# Substitutions in a nanobody against a MerR-type helix-turn-helix protein

The target is an HTH merR-type domain-containing protein from an Actinomycetota bacterium, possibly one domain of a longer chain. Its mostly helical site mixes aliphatic side chains with acidic and basic ones, so a binder must cover hydrophobic surface without stranding the polar groups beside it. The structures and binding outcomes described here are computer predictions, not measurements.

Target sequence: MTSDDRLDPIDRALAELVSRPADATELLTLEQLAERTGVSIVLLEAIEREGFLAPVGQGADRRYTSADVATVEAGLALLDAGLPLGELLDLARRFDEAARGVADRAVDLFVRFVRDPVHGTAASREEATARLVAAFEEMLPAAGTVVAHHFRRLLLDRARARVEDTSP

Starting nanobody (VHH): QVQLQESGGGLVQAGGSLRLSCAASGTTVSDYIVGWYRQAPGKERELVAGIFSDGSTFYADSVKSRFTISRDNAKNTVYLQMNSLKPEDTAVYYCAAALIRGPGKLYWGQGTQVTVSS

Structure prediction before any mutation:
């Protein structure tokens, strides 16, 4: 138990929501993740250290999710395409560093414009909790979609610019 | 058959240095990811440093800047240079080797004790 036991019920519900997997899919040990993906435990631990695996639980109860499987499989596709592993891990670290400030800002906006107004206007604790959970479940995927599409567009723009610059 | 033999452990005062060696036989060590793990009494084994086949390296935050992993292909050996040692670095140190792909068979050495006194 953490200091979260003293949160009001609305904030406790939100904290629980952000702590559990997005759906009720696989919960794998590290050894099971290695077996599922065909990737060595040493590499998986390196990827986790760079912040790109998000296991739940601690110690012996640590489990990896279907999102972690998807991340590992995407990384393998990049390796198969010819990216050196060290460069891929460096890119991952640089992406994580660049994204932290934006993520902090996004969370601040959710607190200021969603959580706080719900806290101040809901007729009951149950209503407030239901409104917060619904808002979070809608907004998190929407934010992910915007970021993924925007980053893909940037990659294509940068690739096009590079091809045009190398034309004789 | 892949075999790994660690050496270079011992007793050292805080602030001192040690160099661990992981000599490989039965394989070419540069074809593997080689990791150094450590296990203190009553704790889980943890990965502290690794070197990939392409020569790139990674480190746990607790040892970054103090430990350096390297590989000498001519000697088929991976080294862990440990500087500025602290009592909390006291552990049995193991090297392990794995391919990037393949179901997770790890080849482990037998371990070498590092003890850092205050």

Residues are numbered sequentially along each chain, not by an antibody scheme. Substitutions are always in the nanobody, and each variant is built from and compared with the incumbent, the best design so far.

## 1. I33Y and L99I

With I33Y and L99I, predicted affinity falls. In the incumbent, I33 of CDR1 packs against target V42, and the backbone of L99 in CDR3 hydrogen-bonds to target S40. Tyrosine adds bulk and isoleucine branches close to the backbone, so either might disturb the fit, but the variant has no reliable pose to inspect.

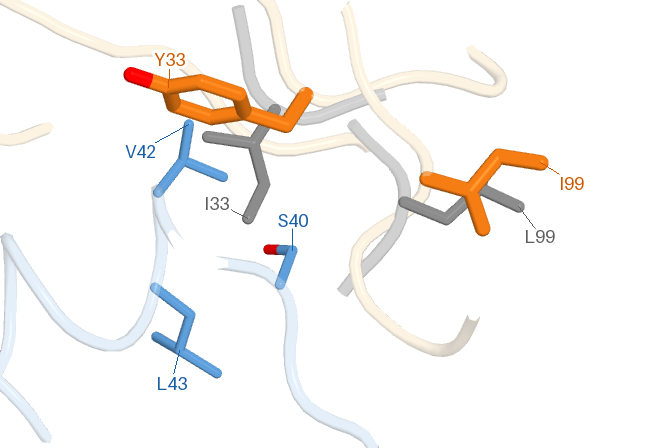
I33Y and L99I near target S40, V42 and L43, with old side chains gray, new ones orange and target residues blue. Throughout, dashed lines are the polar contacts of just the one model drawn; some don't hold up in repeat predictions, and the text doesn't count them.

## 2. S56L and R101M

Computed binding goes down for S56L with R101M. S56 in CDR2 only grazes target G86, whereas R101 in CDR3 lies against target L76 and forms a salt bridge with D80. Methionine cannot supply that charge, a plausible cost, although no dependable complex emerges to confirm it.

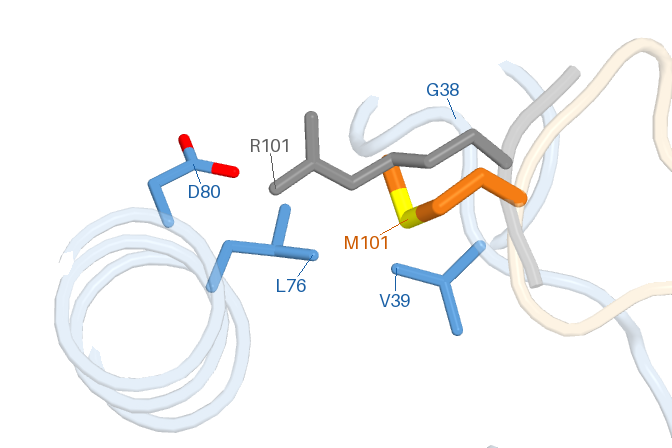
R101M with target G38, V39, L76 and D80.

## 3. F58R and R101M

Pairing F58R with R101M also lowers predicted affinity. Besides giving up the bridge to target D80, the variant replaces a CDR2 ring resting on target A46 with a cation, which target R49 might repel. Its placement is too uncertain to separate these effects.

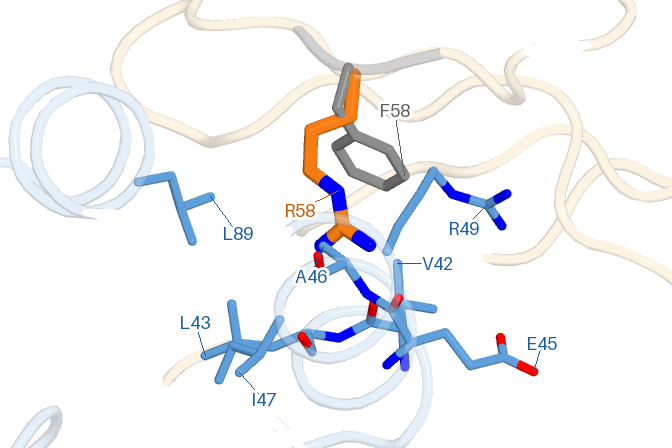
F58R, laid onto the earlier design's pose, near target E45, A46 and R49.

## 4. S56P and A98W

S56P and A98W send computed binding down. The original residues make only glancing contacts, S56 with target G86 and A98 in CDR3 with target S40 and V42. Light contact need not mean spare room: tryptophan may crowd the site, and proline may distort CDR2. The binding geometry is unresolved.

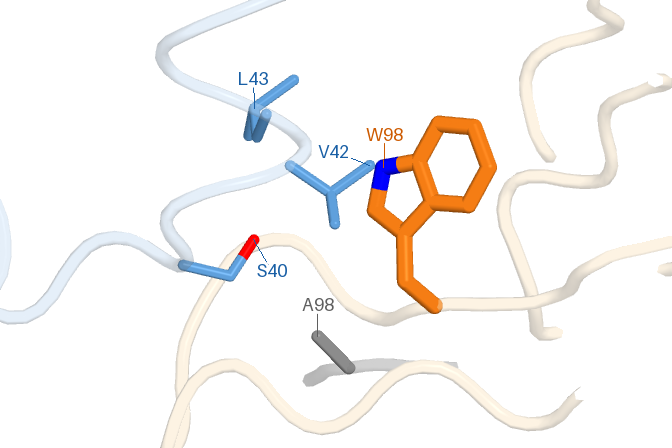
A98W beside target S40, V42 and L43.

## 5. F52L and F58Y

Predicted affinity falls when F52L accompanies F58Y. In the incumbent's CDR2, F52 covers target L43, L85 and L89, and F58 meets A46. Leucine stays hydrophobic and tyrosine stays aromatic, yet no trustworthy pose results, and the contacts offer no explanation.

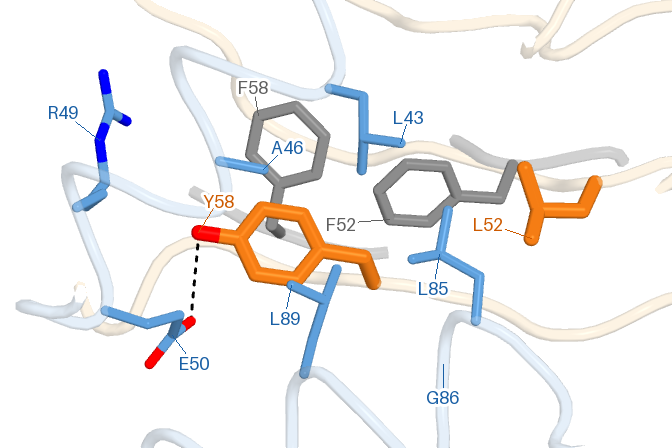
F52L and F58Y among target L43, A46, R49, L85 and L89.

## 6. Y59D and G102N

Y59D with G102N leaves computed binding about level. Y59 in CDR2 brushes target R49, while D59 has no persistent partner. In CDR3, the backbone-to-backbone hydrogen bond from G102 to target G38 dwindles to a light touch with N102, suggesting that this bond is dispensable. The incumbent is retained.

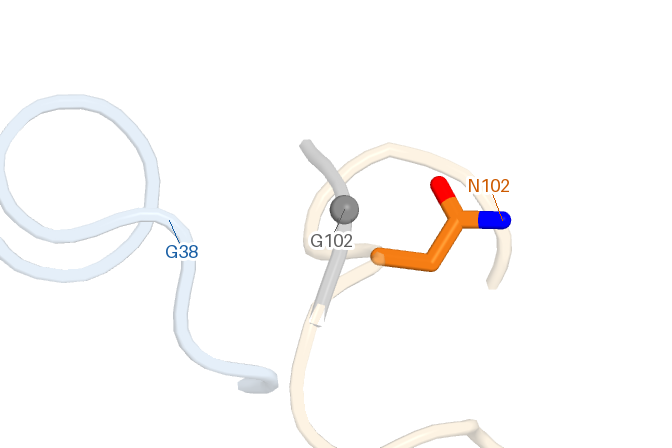
G102N next to target G38.

## 7. D54P and L99S

For D54P with L99S, predicted affinity drops. D54 in CDR2 hydrogen-bonds to the backbone of target G86, which a proline side chain cannot do. Serine could keep the backbone bond from position 99 to target S40, but might support the loop less well. Without a credible pose, both ideas remain conjecture.

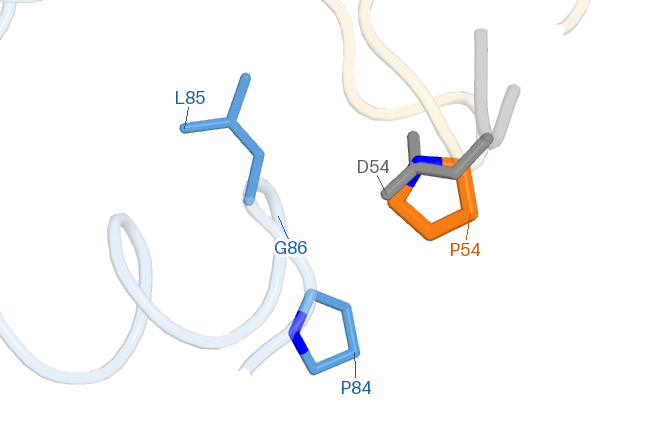
D54P with target P84, L85 and G86.

## 8. D54T and A98L

Computed binding goes down with D54T and A98L. Threonine offers a neutral hydroxyl in place of the carboxylate that engages target G86, and leucine adds volume near target S40 and V42. Either could be responsible, since the variant cannot be placed with confidence.

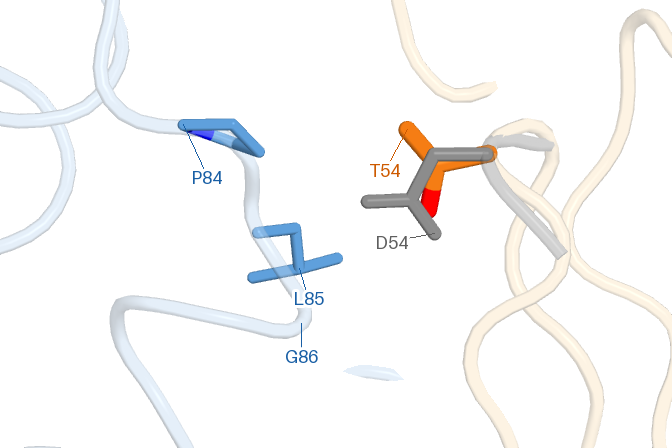
D54T, laid onto the earlier design's pose, with target P84, L85 and G86.

## 9. L99Y and R101M

L99Y together with R101M reduces predicted affinity, again without a well-defined complex. A ring now occupies the position whose backbone bonds to target S40, and the charge facing target D80 is gone. All three variants carrying M101 fare worse, which suggests that the salt bridge matters, though none isolates it.

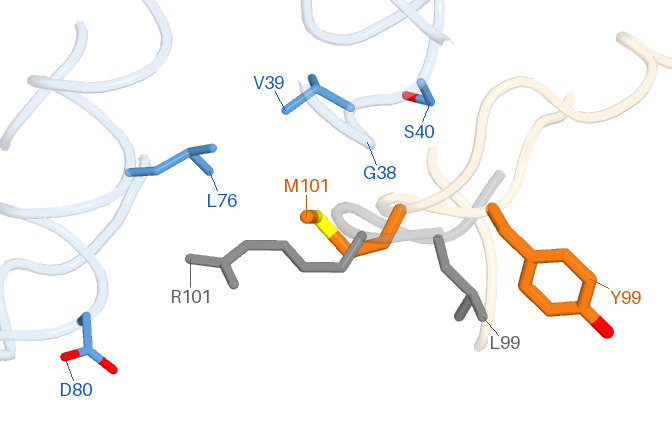
R101M and L99Y near target S40, L76 and D80.

## 10. G102A and L106E

With G102A and L106E, predicted affinity rises sharply. In CDR3, L106 simply packs on target I41, whereas E106 keeps that packing and adds a hydrogen bond to the I41 backbone. A102 loses the bond to target G38 and only skims G38 and S40. Elsewhere, nanobody I33 gains contact with target L43, and P103 with target V39.

Glutamate may suit this spot because its methylenes can lie against isoleucine while its carboxylate accepts a backbone NH. Alanine may also stiffen the loop, so the credit cannot be divided. Both substitutions enter the new incumbent.

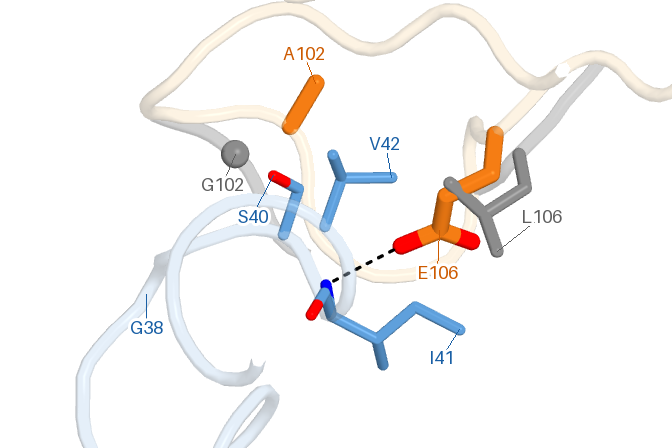
L106E and G102A with target G38, S40, I41 and V42.

## 11. F58D and A98G

Computed binding goes down steeply for F58D with A98G. D58 contacts target R49 and forms a salt bridge with it, but abandons the packing on A46 and brings its negative charge close to E50. G98 loses alanine's contact with target V42 and merely grazes S40. Lost packing and repulsion probably outweigh the new ion pair.

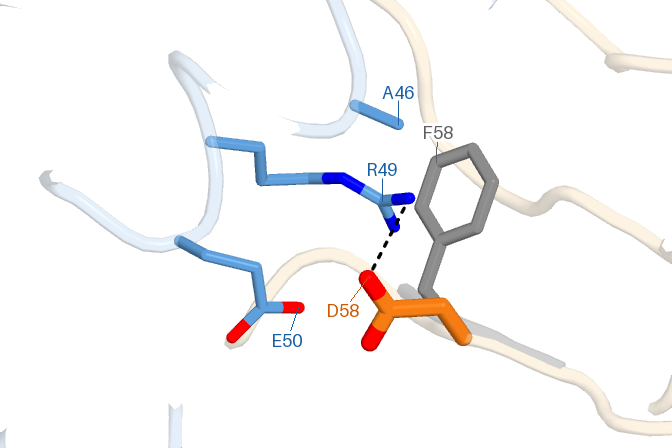
F58D facing target A46, R49 and E50.

## 12. D54Q and E106N

D54Q and E106N lower predicted affinity. Q54 loses the hydrogen bond to target G86, and N106 loses both the bond to target I41 and the packing against it, leaving only faint contacts at each site. Neutral amides of different length seem to be poor replacements for carboxylates aimed at the target backbone.

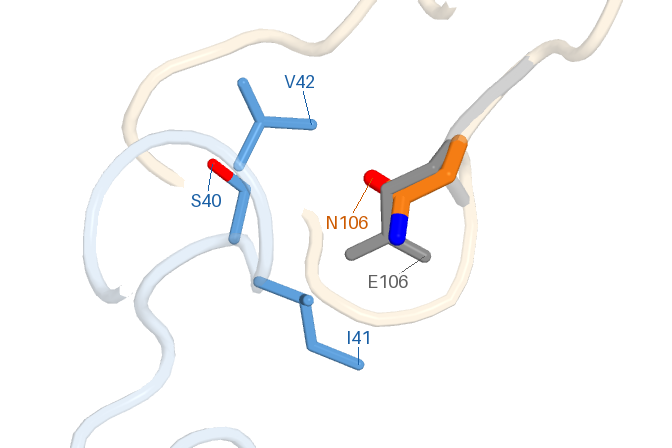
E106N near target S40, I41 and V42.

## 13. F52H and P103K

Predicted affinity falls with F52H and P103K. H52 keeps phenylalanine's contacts with target L85 and L89 but loses the one F52 now makes with A46. In CDR3, K103 still meets target A34 and G38, and exchanges V39 for E35 without forming a salt bridge. Both side chains are more polar, which may be costly against these largely nonpolar surfaces.

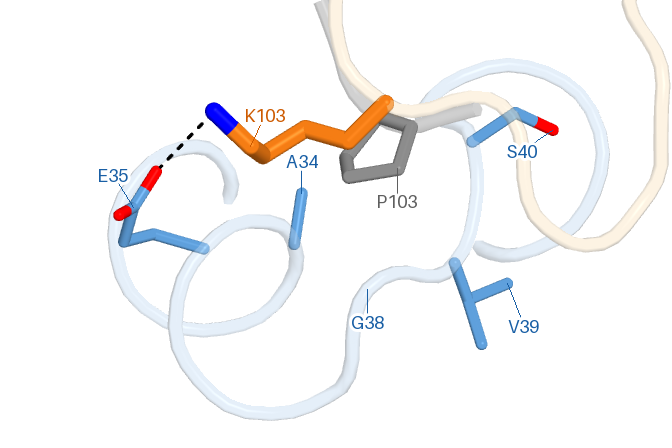
P103K with target A34, E35, G38 and V39.

## 14. S56F and F58Y

S56F with F58Y sends computed binding up. Where serine only grazes target G86, F56 spreads across G86, L89, D90 and R93, and Y58 adds target R49 to the existing A46 contact. Aromatic faces suit both leucine and the flat end of arginine, which may explain the gain.

Target R49 also acquires packing from nanobody L47, a hydrogen bond from the Y59 backbone and a salt bridge from D61. Framework Y37 and L47 give up packing on target V42 and E45, respectively. This variant becomes the incumbent.

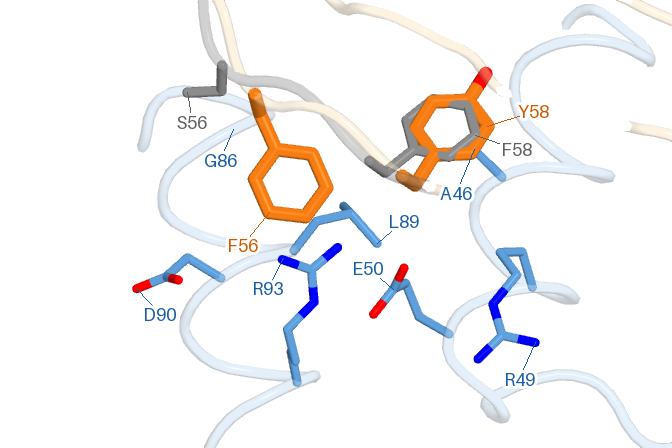
S56F and F58Y against target A46, R49, G86, L89, D90 and R93.

## 15. F56S and Y58N

Computed binding goes down when F56S and Y58N are introduced. S56 retains only target G86, and N58 trades packing on target A46 and R49 for a hydrogen bond to E50. The backbone bond from nanobody T57 to target R93 also disappears. The new polar contact apparently cannot compensate for removing both rings.

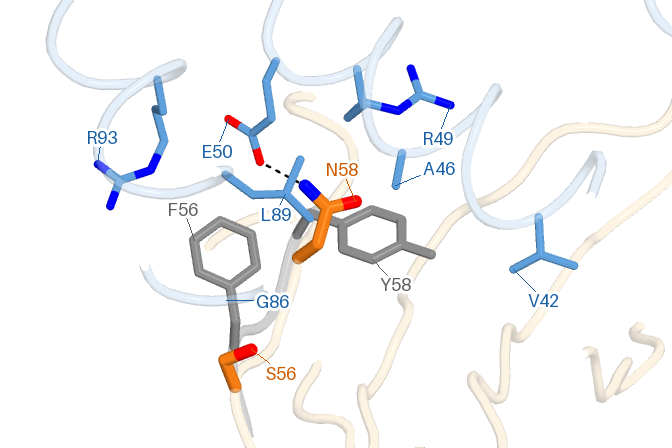
F56S and Y58N with target A46, R49, E50, G86, L89 and R93.

## 16. F52T and P103V

Predicted affinity rises with F52T and P103V. F52 touches target A46, L85, G86 and L89, while T52 keeps only L85. V103 preserves proline's contacts with target A34, G38 and V39 and adds E35.

Nanobody I33 now reaches target L85, F56 reaches E50, and I100 reaches L43. The smaller threonine may let its neighbors settle closer, or valine may drive the gain and mask a cost at position 52. Both are carried forward.

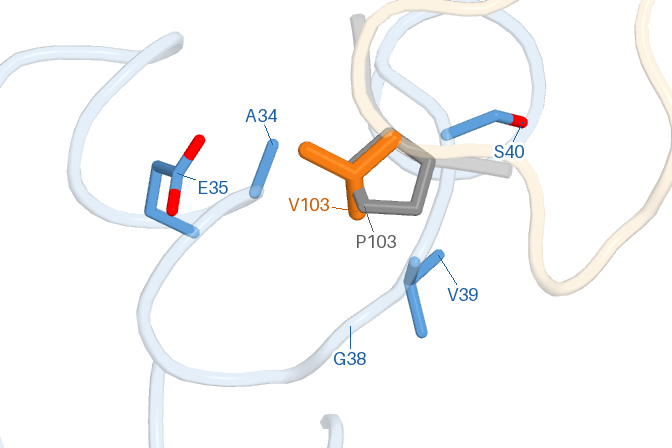
P103V against target A34, E35, G38 and V39.

## 17. D54S and R101K

D54S with R101K brings predicted affinity down. S54 loses the hydrogen bond to target G86. K101 preserves the salt bridge with target D80 but not the packing on L76, and nanobody T52 loses contact with target L85. Charge alone may be insufficient at position 101, although the change at 54 could equally explain the result.

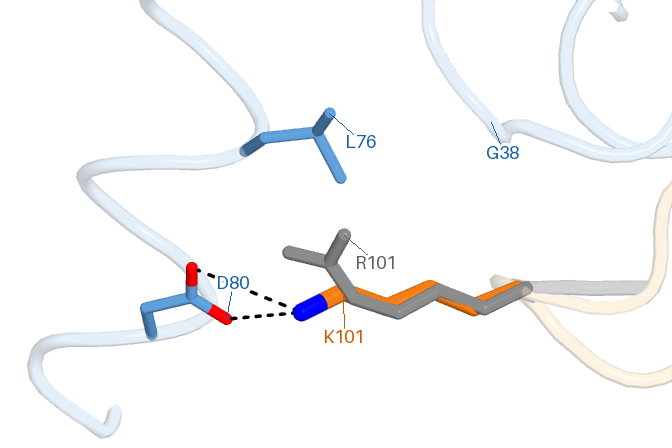
R101K with target G38, L76 and D80.

## The resulting design

Variant 16 is the best overall, with a confidently modelled interface and predicted affinity far above that of the start. It carries F52T, S56F, F58Y, G102A, P103V and L106E.

Final sequence: QVQLQESGGGLVQAGGSLRLSCAASGTTVSDYIVGWYRQAPGKERELVAGITSDGFTYYADSVKSRFTISRDNAKNTVYLQMNSLKPEDTAVYYCAAALIRAVGKEYWGQGTQVTVSS

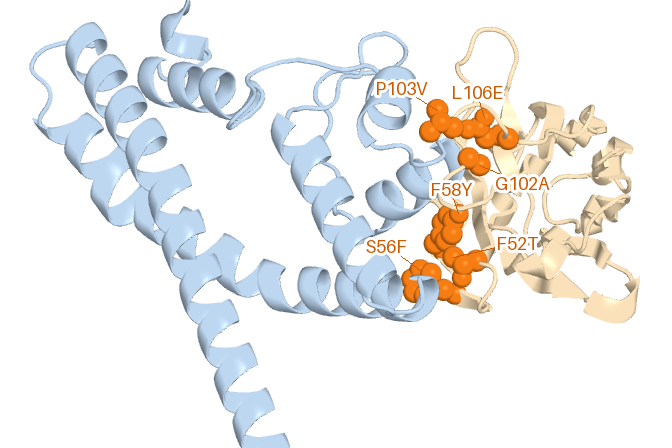
The whole final complex, with the target pale blue, the nanobody pale orange and side chains that differ from the start as orange spheres.

## What this target wants from a binder

The predictions favor a nonpolar center, with nanobody I33, A98 and I100 together covering target V42, L43, L79 and L85, and the backbones of L99 and I100 bonded to target S40. Around it they favor carboxylates at 54 and 106 for the backbones of target G86 and I41, and arginine at 101 for both D80 and L76. Aromatic rings are preferred at 56, over target L89 and R93, and at 58, over A46 and R49. Valine suits 103, while 52 and 102 accommodate threonine and alanine.

Predicted affinity is lower in variants that remove those carboxylates, replace R101 or L99, enlarge or remove the side chain of A98, or put a charged or small polar residue at 58. Because every substitution is tested with a partner, these preferences remain inferences from pairs.